# A nanobody against a plasmid stabilization protein

The target is a bacterial plasmid stabilization protein. Its binding site combines two helical stretches with the N-terminal strand, setting nonpolar side chains among polar and charged ones. Every structure here, like every gain, loss or tie, is a computational estimate rather than a measurement.

Target sequence: MNIRLLEPAQTELDGAIEWYASQAPGLGQAFLLETLKTLKLISQFPNAWHPLSPTLRRCRLNRFPYSIIYSADESDLLVIAVAHQHRKPQYWKNRVQAR

Starting nanobody (VHH): QVQLQESGGGLVQAGGSLRLSCAASGNTDGIYLNGWYRQAPGKERELVASIYSSGIIDYADSVKGRFTISRDNAKNTVYLQMNSLKPEDTAVYYCAAVGPPTASVTLPAEELGYYWGQGTQVTVSS

Co-folded model of the target and the binder:
Amino acid sequence: MNIRLLEPAQTELDGAIEWYASQAPGLGQAFLLETLKTLKLISQFPNAWHPLSPTLRRCRLNRFPYSIIYSADESDLLVIAVAHQHRKPQYWKNRVQAR
Amino acid sequence: QVQLQESGGGLVQAGGSLRLSCAASGNTDGIYLNGWYRQAPGKERELVASIYSSGIIDYADSVKGRFTISRDNAKNTVYLQMNSLKPEDTAVYYCAAVGPPTASVTLPAEELGYYWGQGTQVTVSS
């Protein structure tokens, strides 16, 4: 399965990594690795995670208060958001545009 | 795929200096984070220093002020300058690289994770 991020999701990932990196040695790295592990898990079981809509799902990171908001088909995984749990519900919904 | 090759290790007396190099080859455009790790006999592998594409640098507390990580993007090479070496710095040093998928870099799931070098021995005699 081929994995890509929307630009706003990339901004969120980079910002989270930088924030954790500033908090303690190795913590930004731990966040990045947990994110990659979560993306692998989604790729193996794309329909196992909490549905948000007919096309979107959420998978929570195990050790950090973040979730991956994504859409997937048979070959492609698109990350819509790397969402902190305290953000407004569905703040990312306008990132998914029709057609 | 990224391949990493360390060099610059060796035997040095306490108080001395060494400079490690890590040359990257292959598809290096997606590398986001480079790091140096070390593993002493009987211990777990530990982070020594890391440098992000953003320029943020992390050091382990045990090496702050003595070690400096740097990167030359034109050569795809990461350096670890080690000064004021102590016997407790004796270890195999590994370089590592990782790049997540991005908006412009699509990765297959099987390519996610760290790439590791083979390691280079650093021995500091008292």

Residues are numbered sequentially along each chain, without an antibody scheme. Each round substitutes binder residues in the baseline, the best design so far.

## CDR1, CDR2 and the helical face

Round 1 combines Y52F and I56T in CDR2. Y52 touches target I17 and A21 and hydrogen-bonds to the Q29 backbone, while I56 meets target E18. Taken as a pair, the substitutions may well weaken binding, by prediction. F52 contacts target I17, G28 and Q29 without the hydrogen bond, and T56 only grazes the surface. Either loss could be responsible.

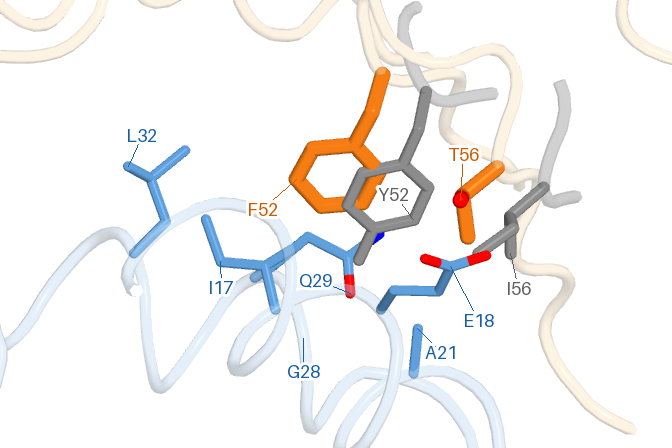
Y52F and I56T near target I17, E18, A21 and Q29, with old side chains gray, new ones orange and target residues blue. In every panel, a dashed line is a polar contact in that particular model; the description keeps to bonds found in a majority of the models.

Round 2 makes Y32D and L33T in CDR1, where Y32 lies against target D14 and I17, and L33 against target Q29. This variant is predicted to bind worse. T33 reaches target L32, but D32 brings a negative charge close to target D14, a plausible source of repulsion.

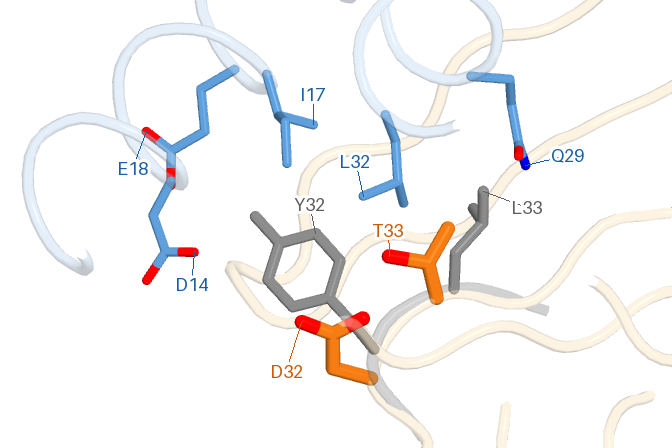
Y32D and L33T beside target D14, I17, Q29 and L32.

Round 3 applies L33I alone, replacing the leucine that touches target Q29. Predicted binding rises, and this becomes the baseline. I33 keeps that contact and adds target L32, so branching nearer the backbone seems to place its nonpolar surface better.

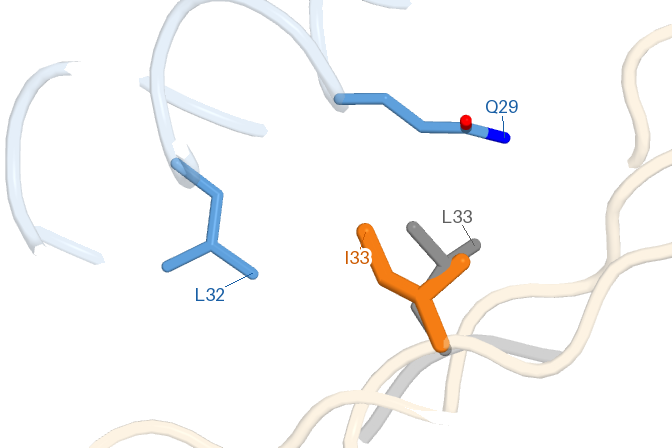
L33I beside target Q29 and L32.

Round 4 pairs Y52W with A103T in CDR3. Y52 contacts target I17, A21, G28 and the Q29 backbone. A103 touches target E7 and hydrogen-bonds to Q10 through its backbone. Put simply, the modelled binder holds far less tightly. No reliable placement emerges, and either larger side chain might crowd the interface.

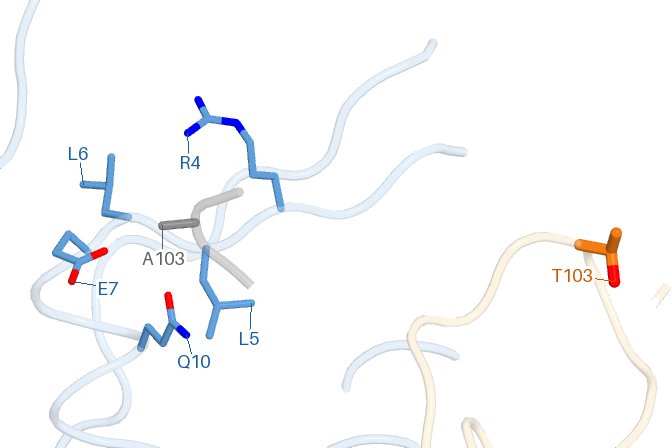
A103T, laid onto the earlier design's pose, near target E7 and Q10.

## CDR3, the nonpolar patch and the strand

Round 5 combines Y52F with P100F. Y52 has the same partners as before, and P100 rests against target L13 and L32. The sequence containing both is predicted to bind more tightly and becomes the baseline. F52 again gives up the hydrogen bond, while F100 extends to target T35, L36 and L39, and binder Y32 gains target L13 and L32. Fuller burial of this nonpolar patch is a likely benefit, though this round cannot separate the substitutions.

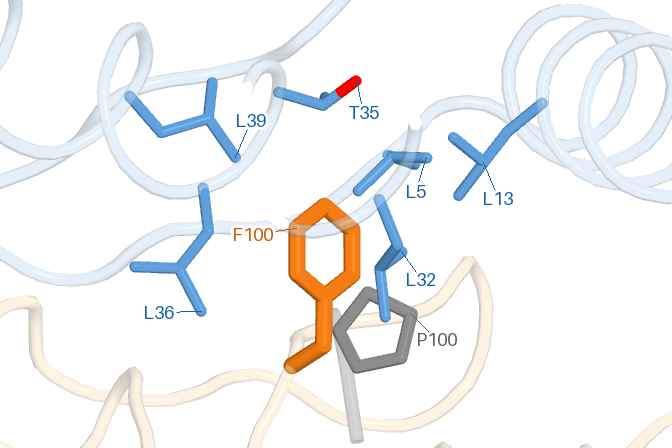
P100F among target L13, L32, T35, L36 and L39.

Round 6 makes P108M and Y114F. P108 skims target M1 and N2, while Y114 touches target L33 and hydrogen-bonds to Q29. The variant looks neither better nor worse in prediction, so the baseline stands. M108 settles against target M1 and N2, and F114 keeps only target L33. The changes may be minor or may cancel.

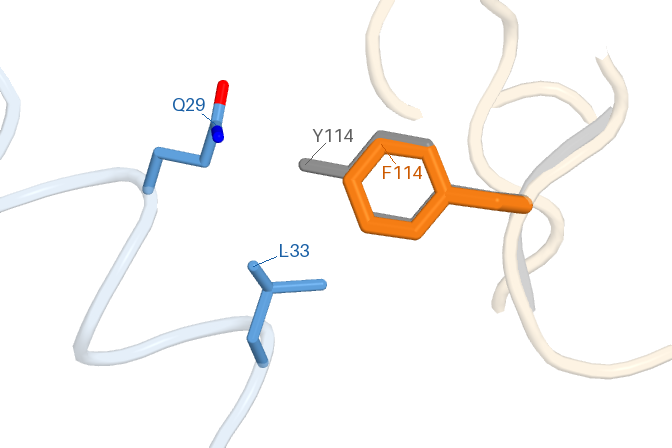
Y114F beside target Q29 and L33.

Round 7 introduces T102I. T102 touches target Q10 and forms a backbone-to-backbone hydrogen bond with target L5. Taken alone, this substitution may well loosen predicted binding. I102 loses the bond and only brushes target Q10. Since isoleucine has the same backbone groups, its side chain probably shifts the loop.

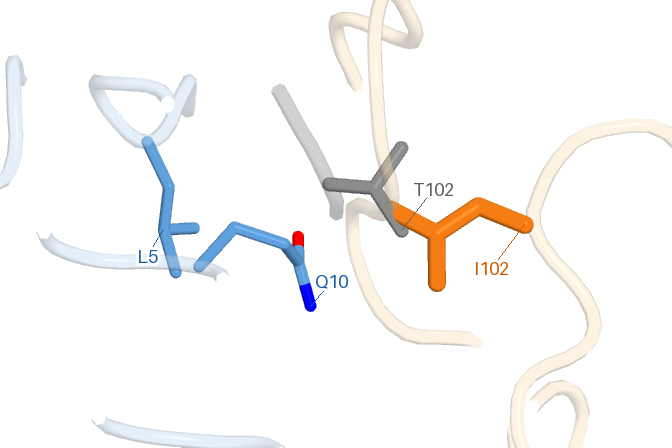
T102I near target L5 and Q10.

Round 8 pairs F100D with Y114L, replacing the ring on the nonpolar patch and the tyrosine that meets target Q29 and L33. Here the expected binding is far worse. L114 retains target L33, but D100 finds no stable partner, and binder T102 loses its backbone bond. The cost of stripping water from a carboxylate among leucines is a likely contributor.

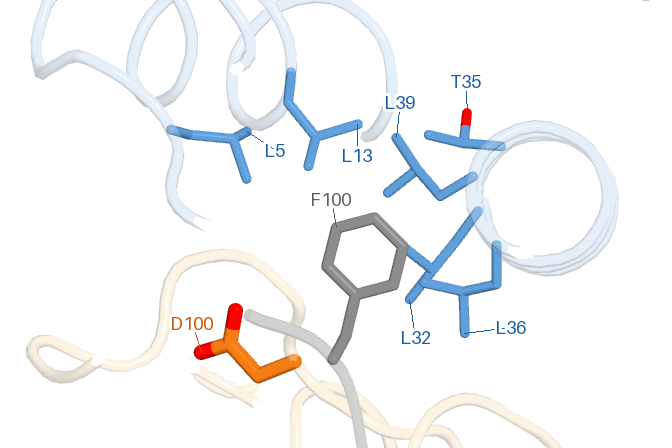
F100D near target L13, L32, L36 and L39.

Round 9 makes F100P, returning proline to the position that spans target L13, L32, T35, L36 and L39. Predicted binding drops sharply. P100 touches only target I17, and binder Y32 loses its contacts, including a hydrogen bond to target D14. With F52 unchanged, this points to P100F as the source of the gain in round 5.

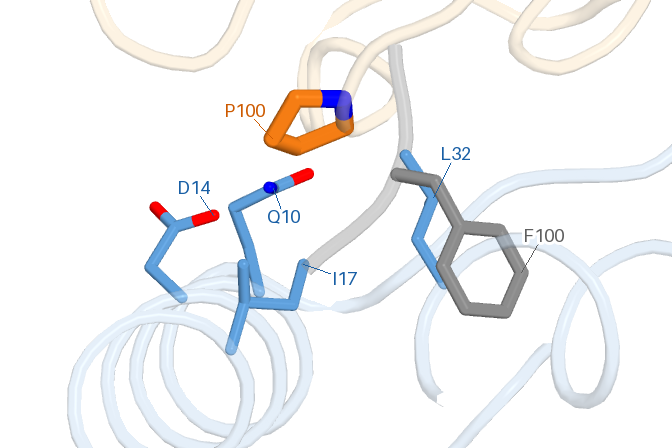
F100P, with the old binder laid onto the new pose, near target Q10, D14, I17 and L32.

Round 10 combines P101E and T102L. P101 lies against target I3 and L5, and T102 meets target L5 and Q10. In short, the binder is predicted to hold far less tightly. It has no dependable docked position. Charge beside nonpolar residues and disturbed strand pairing are both possible causes.

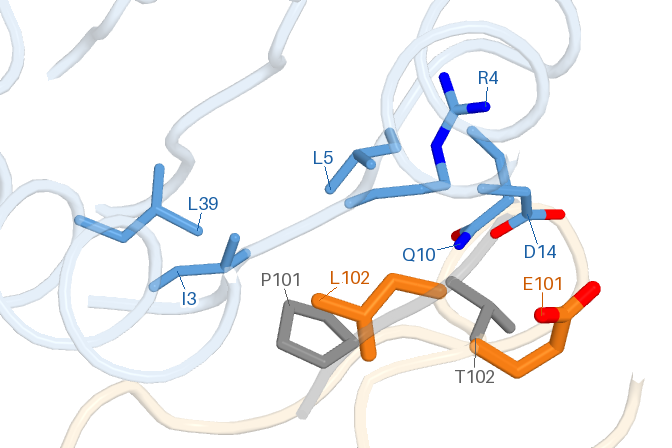
P101E and T102L near target I3, L5, Q10 and D14.

Round 11 makes F100L, again replacing the ring on the nonpolar patch. This sequence binds with about unchanged tightness in the model, and the baseline stays. L100 touches only target L13 and L32, and binder Y32 loses its contacts, but binder N34 and S50 gain hydrogen bonds to target Q29. These may compensate, and a sizeable nonpolar side chain appears sufficient without aromaticity.

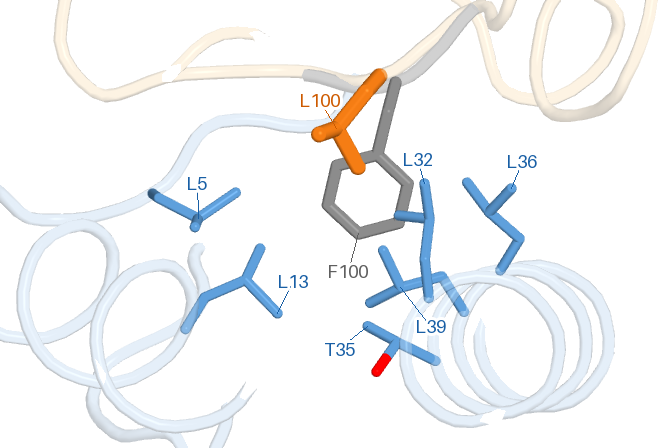
F100L among target L13, L32, L36 and L39.

Round 12 introduces L112P. L112 nestles among target I3, L36 and L39, and its backbone hydrogen-bonds to target K40. The variant looks like a far worse binder computationally. Its placement is uncertain. Proline shortens the side chain and constrains the backbone, and either could unseat this end of CDR3.

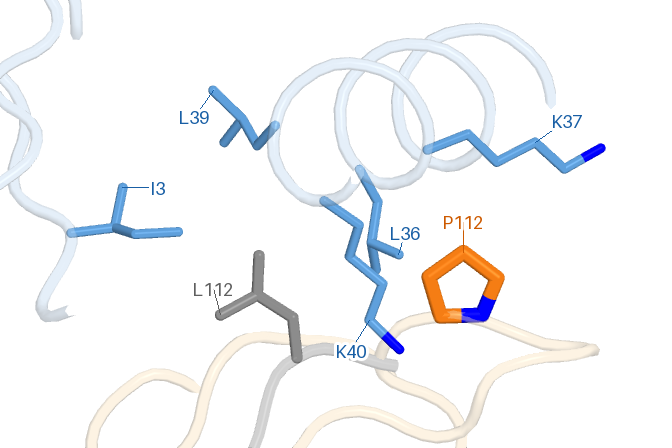
L112P, laid onto the earlier design's pose, near target I3, L36, L39 and K40.

Round 13 pairs F100N with L107R. F100 covers the nonpolar patch, and L107 pairs its backbone with target I3. Together, the substitutions may well weaken predicted binding greatly. R107 preserves the pairing, whereas N100 touches only target L36 and binder Y32 loses its contacts. A polar side chain at 100 is the likelier culprit, although arginine is not cleared.

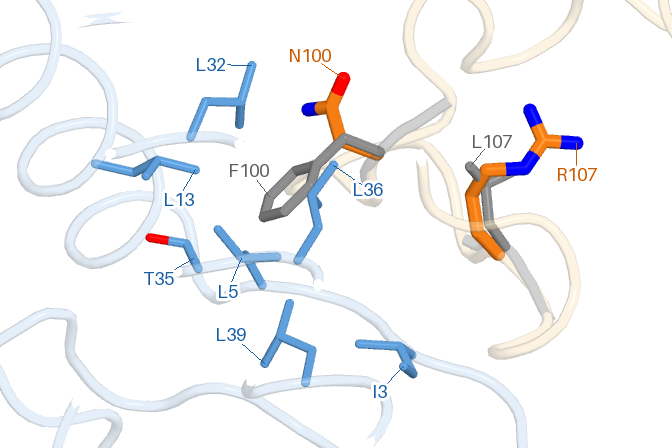
F100N and L107R near target I3, L13, L32 and L36.

## The flanks of the nonpolar patch

Round 14 makes Y32F. Y32 touches target L13, I17 and L32 and hydrogen-bonds to D14. This variant is expected to bind about the same, and is not carried forward. F32 has no persistent contact, and binder I33 and Y37 also lose theirs, while binder N34 and S50 gain hydrogen bonds to target Q29. The contacts do not readily explain the tie.

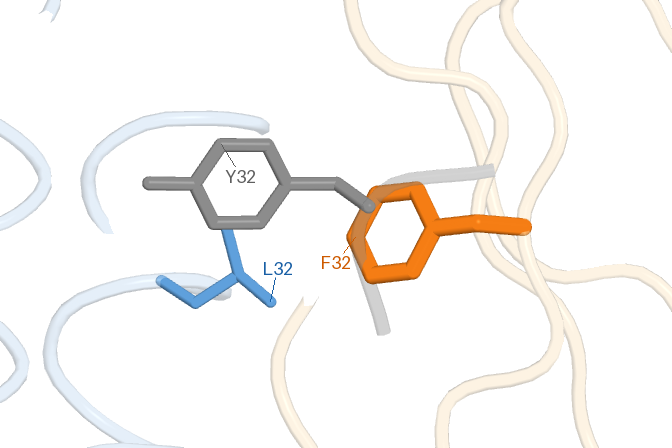
Y32F, with the old binder laid onto the new pose, near target L32.

Round 15 combines P101K and P108Q, replacing the proline against target I3 and L5 and the one skimming target M1 and N2. Computed binding falls steeply. Q108 hydrogen-bonds to target N2, but K101 merely brushes target Q10 and D14, and binder T102 loses its backbone bond. As in round 10, the proline at 101 may be needed to seat the loop.

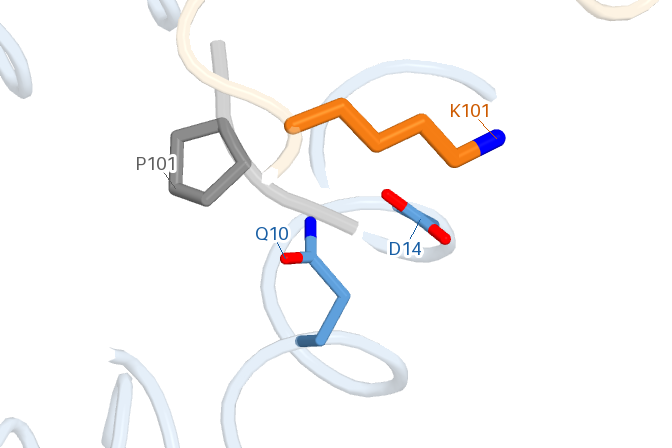
P101K, with the old binder laid onto the new pose, near target Q10 and D14.

Round 16 applies L112F to the leucine that meets target I3, L36, L39 and K40. Put simply, the predicted grip weakens. F112 touches all of these but loses the backbone hydrogen bond to target K40, perhaps because the rigid ring displaces the main chain.

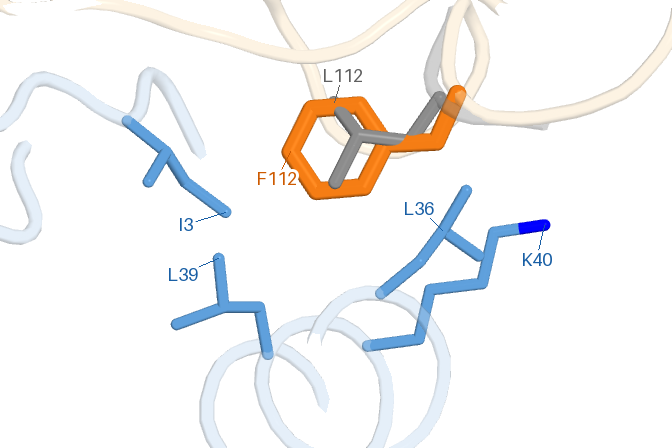
L112F among target I3, L36, L39 and K40.

Round 17 pairs L112M with Y114E. L112 has the same partners, and Y114 meets target Q29 and L33. The sequence containing both is predicted to bind more tightly and becomes the baseline. M112 keeps the nonpolar contacts and the backbone bond while also lying against target K40. E114 retains target L33 but loses the hydrogen bond to Q29. Methionine's flexibility may help, but neither substitution is isolated.

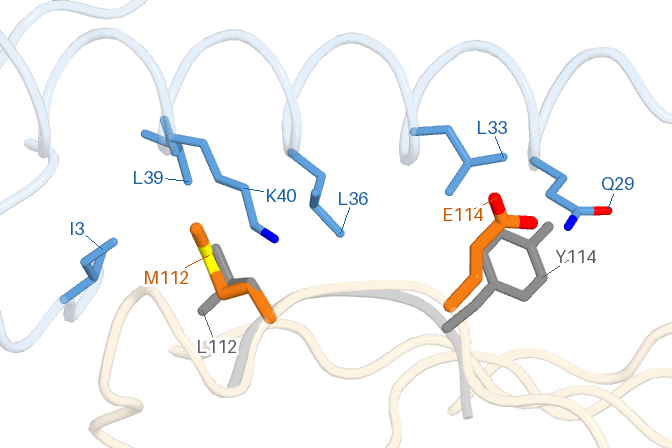
L112M and Y114E near target I3, Q29, L33, L36, L39 and K40.

## What the target wants

The best design carries L33I, Y52F, P100F, L112M and Y114E. It is predicted to bind far better than the start, with a confidently modelled interface.

Final nanobody: QVQLQESGGGLVQAGGSLRLSCAASGNTDGIYINGWYRQAPGKERELVASIFSSGIIDYADSVKGRFTISRDNAKNTVYLQMNSLKPEDTAVYYCAAVGFPTASVTLPAEEMGEYWGQGTQVTVSS

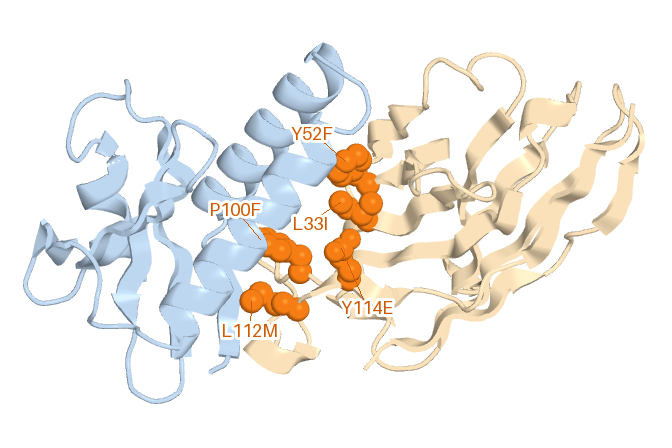
The final complex, with target pale blue, binder pale orange and side chains that differ from the start as orange spheres.

The predictions favor a sizeable nonpolar side chain at binder position 100, phenylalanine or leucine, against target L13 and L32. They favor isoleucine at 33, and methionine or leucine at 112, among target I3, L36, L39 and K40. They also favor keeping P101 and T102 in a CDR3 whose backbone, at 102, 107 and 109, pairs with target L5, I3 and M1. Tyrosine or phenylalanine serves at 32, and the hydroxyls at 52 and 114 appear dispensable.

The predictions disfavor proline at 100 or 112, phenylalanine at 112 and isoleucine at 102. On the weaker evidence of paired substitutions, they also discourage polar residues at 100, charge at 101 and an acid at 32 beside target D14.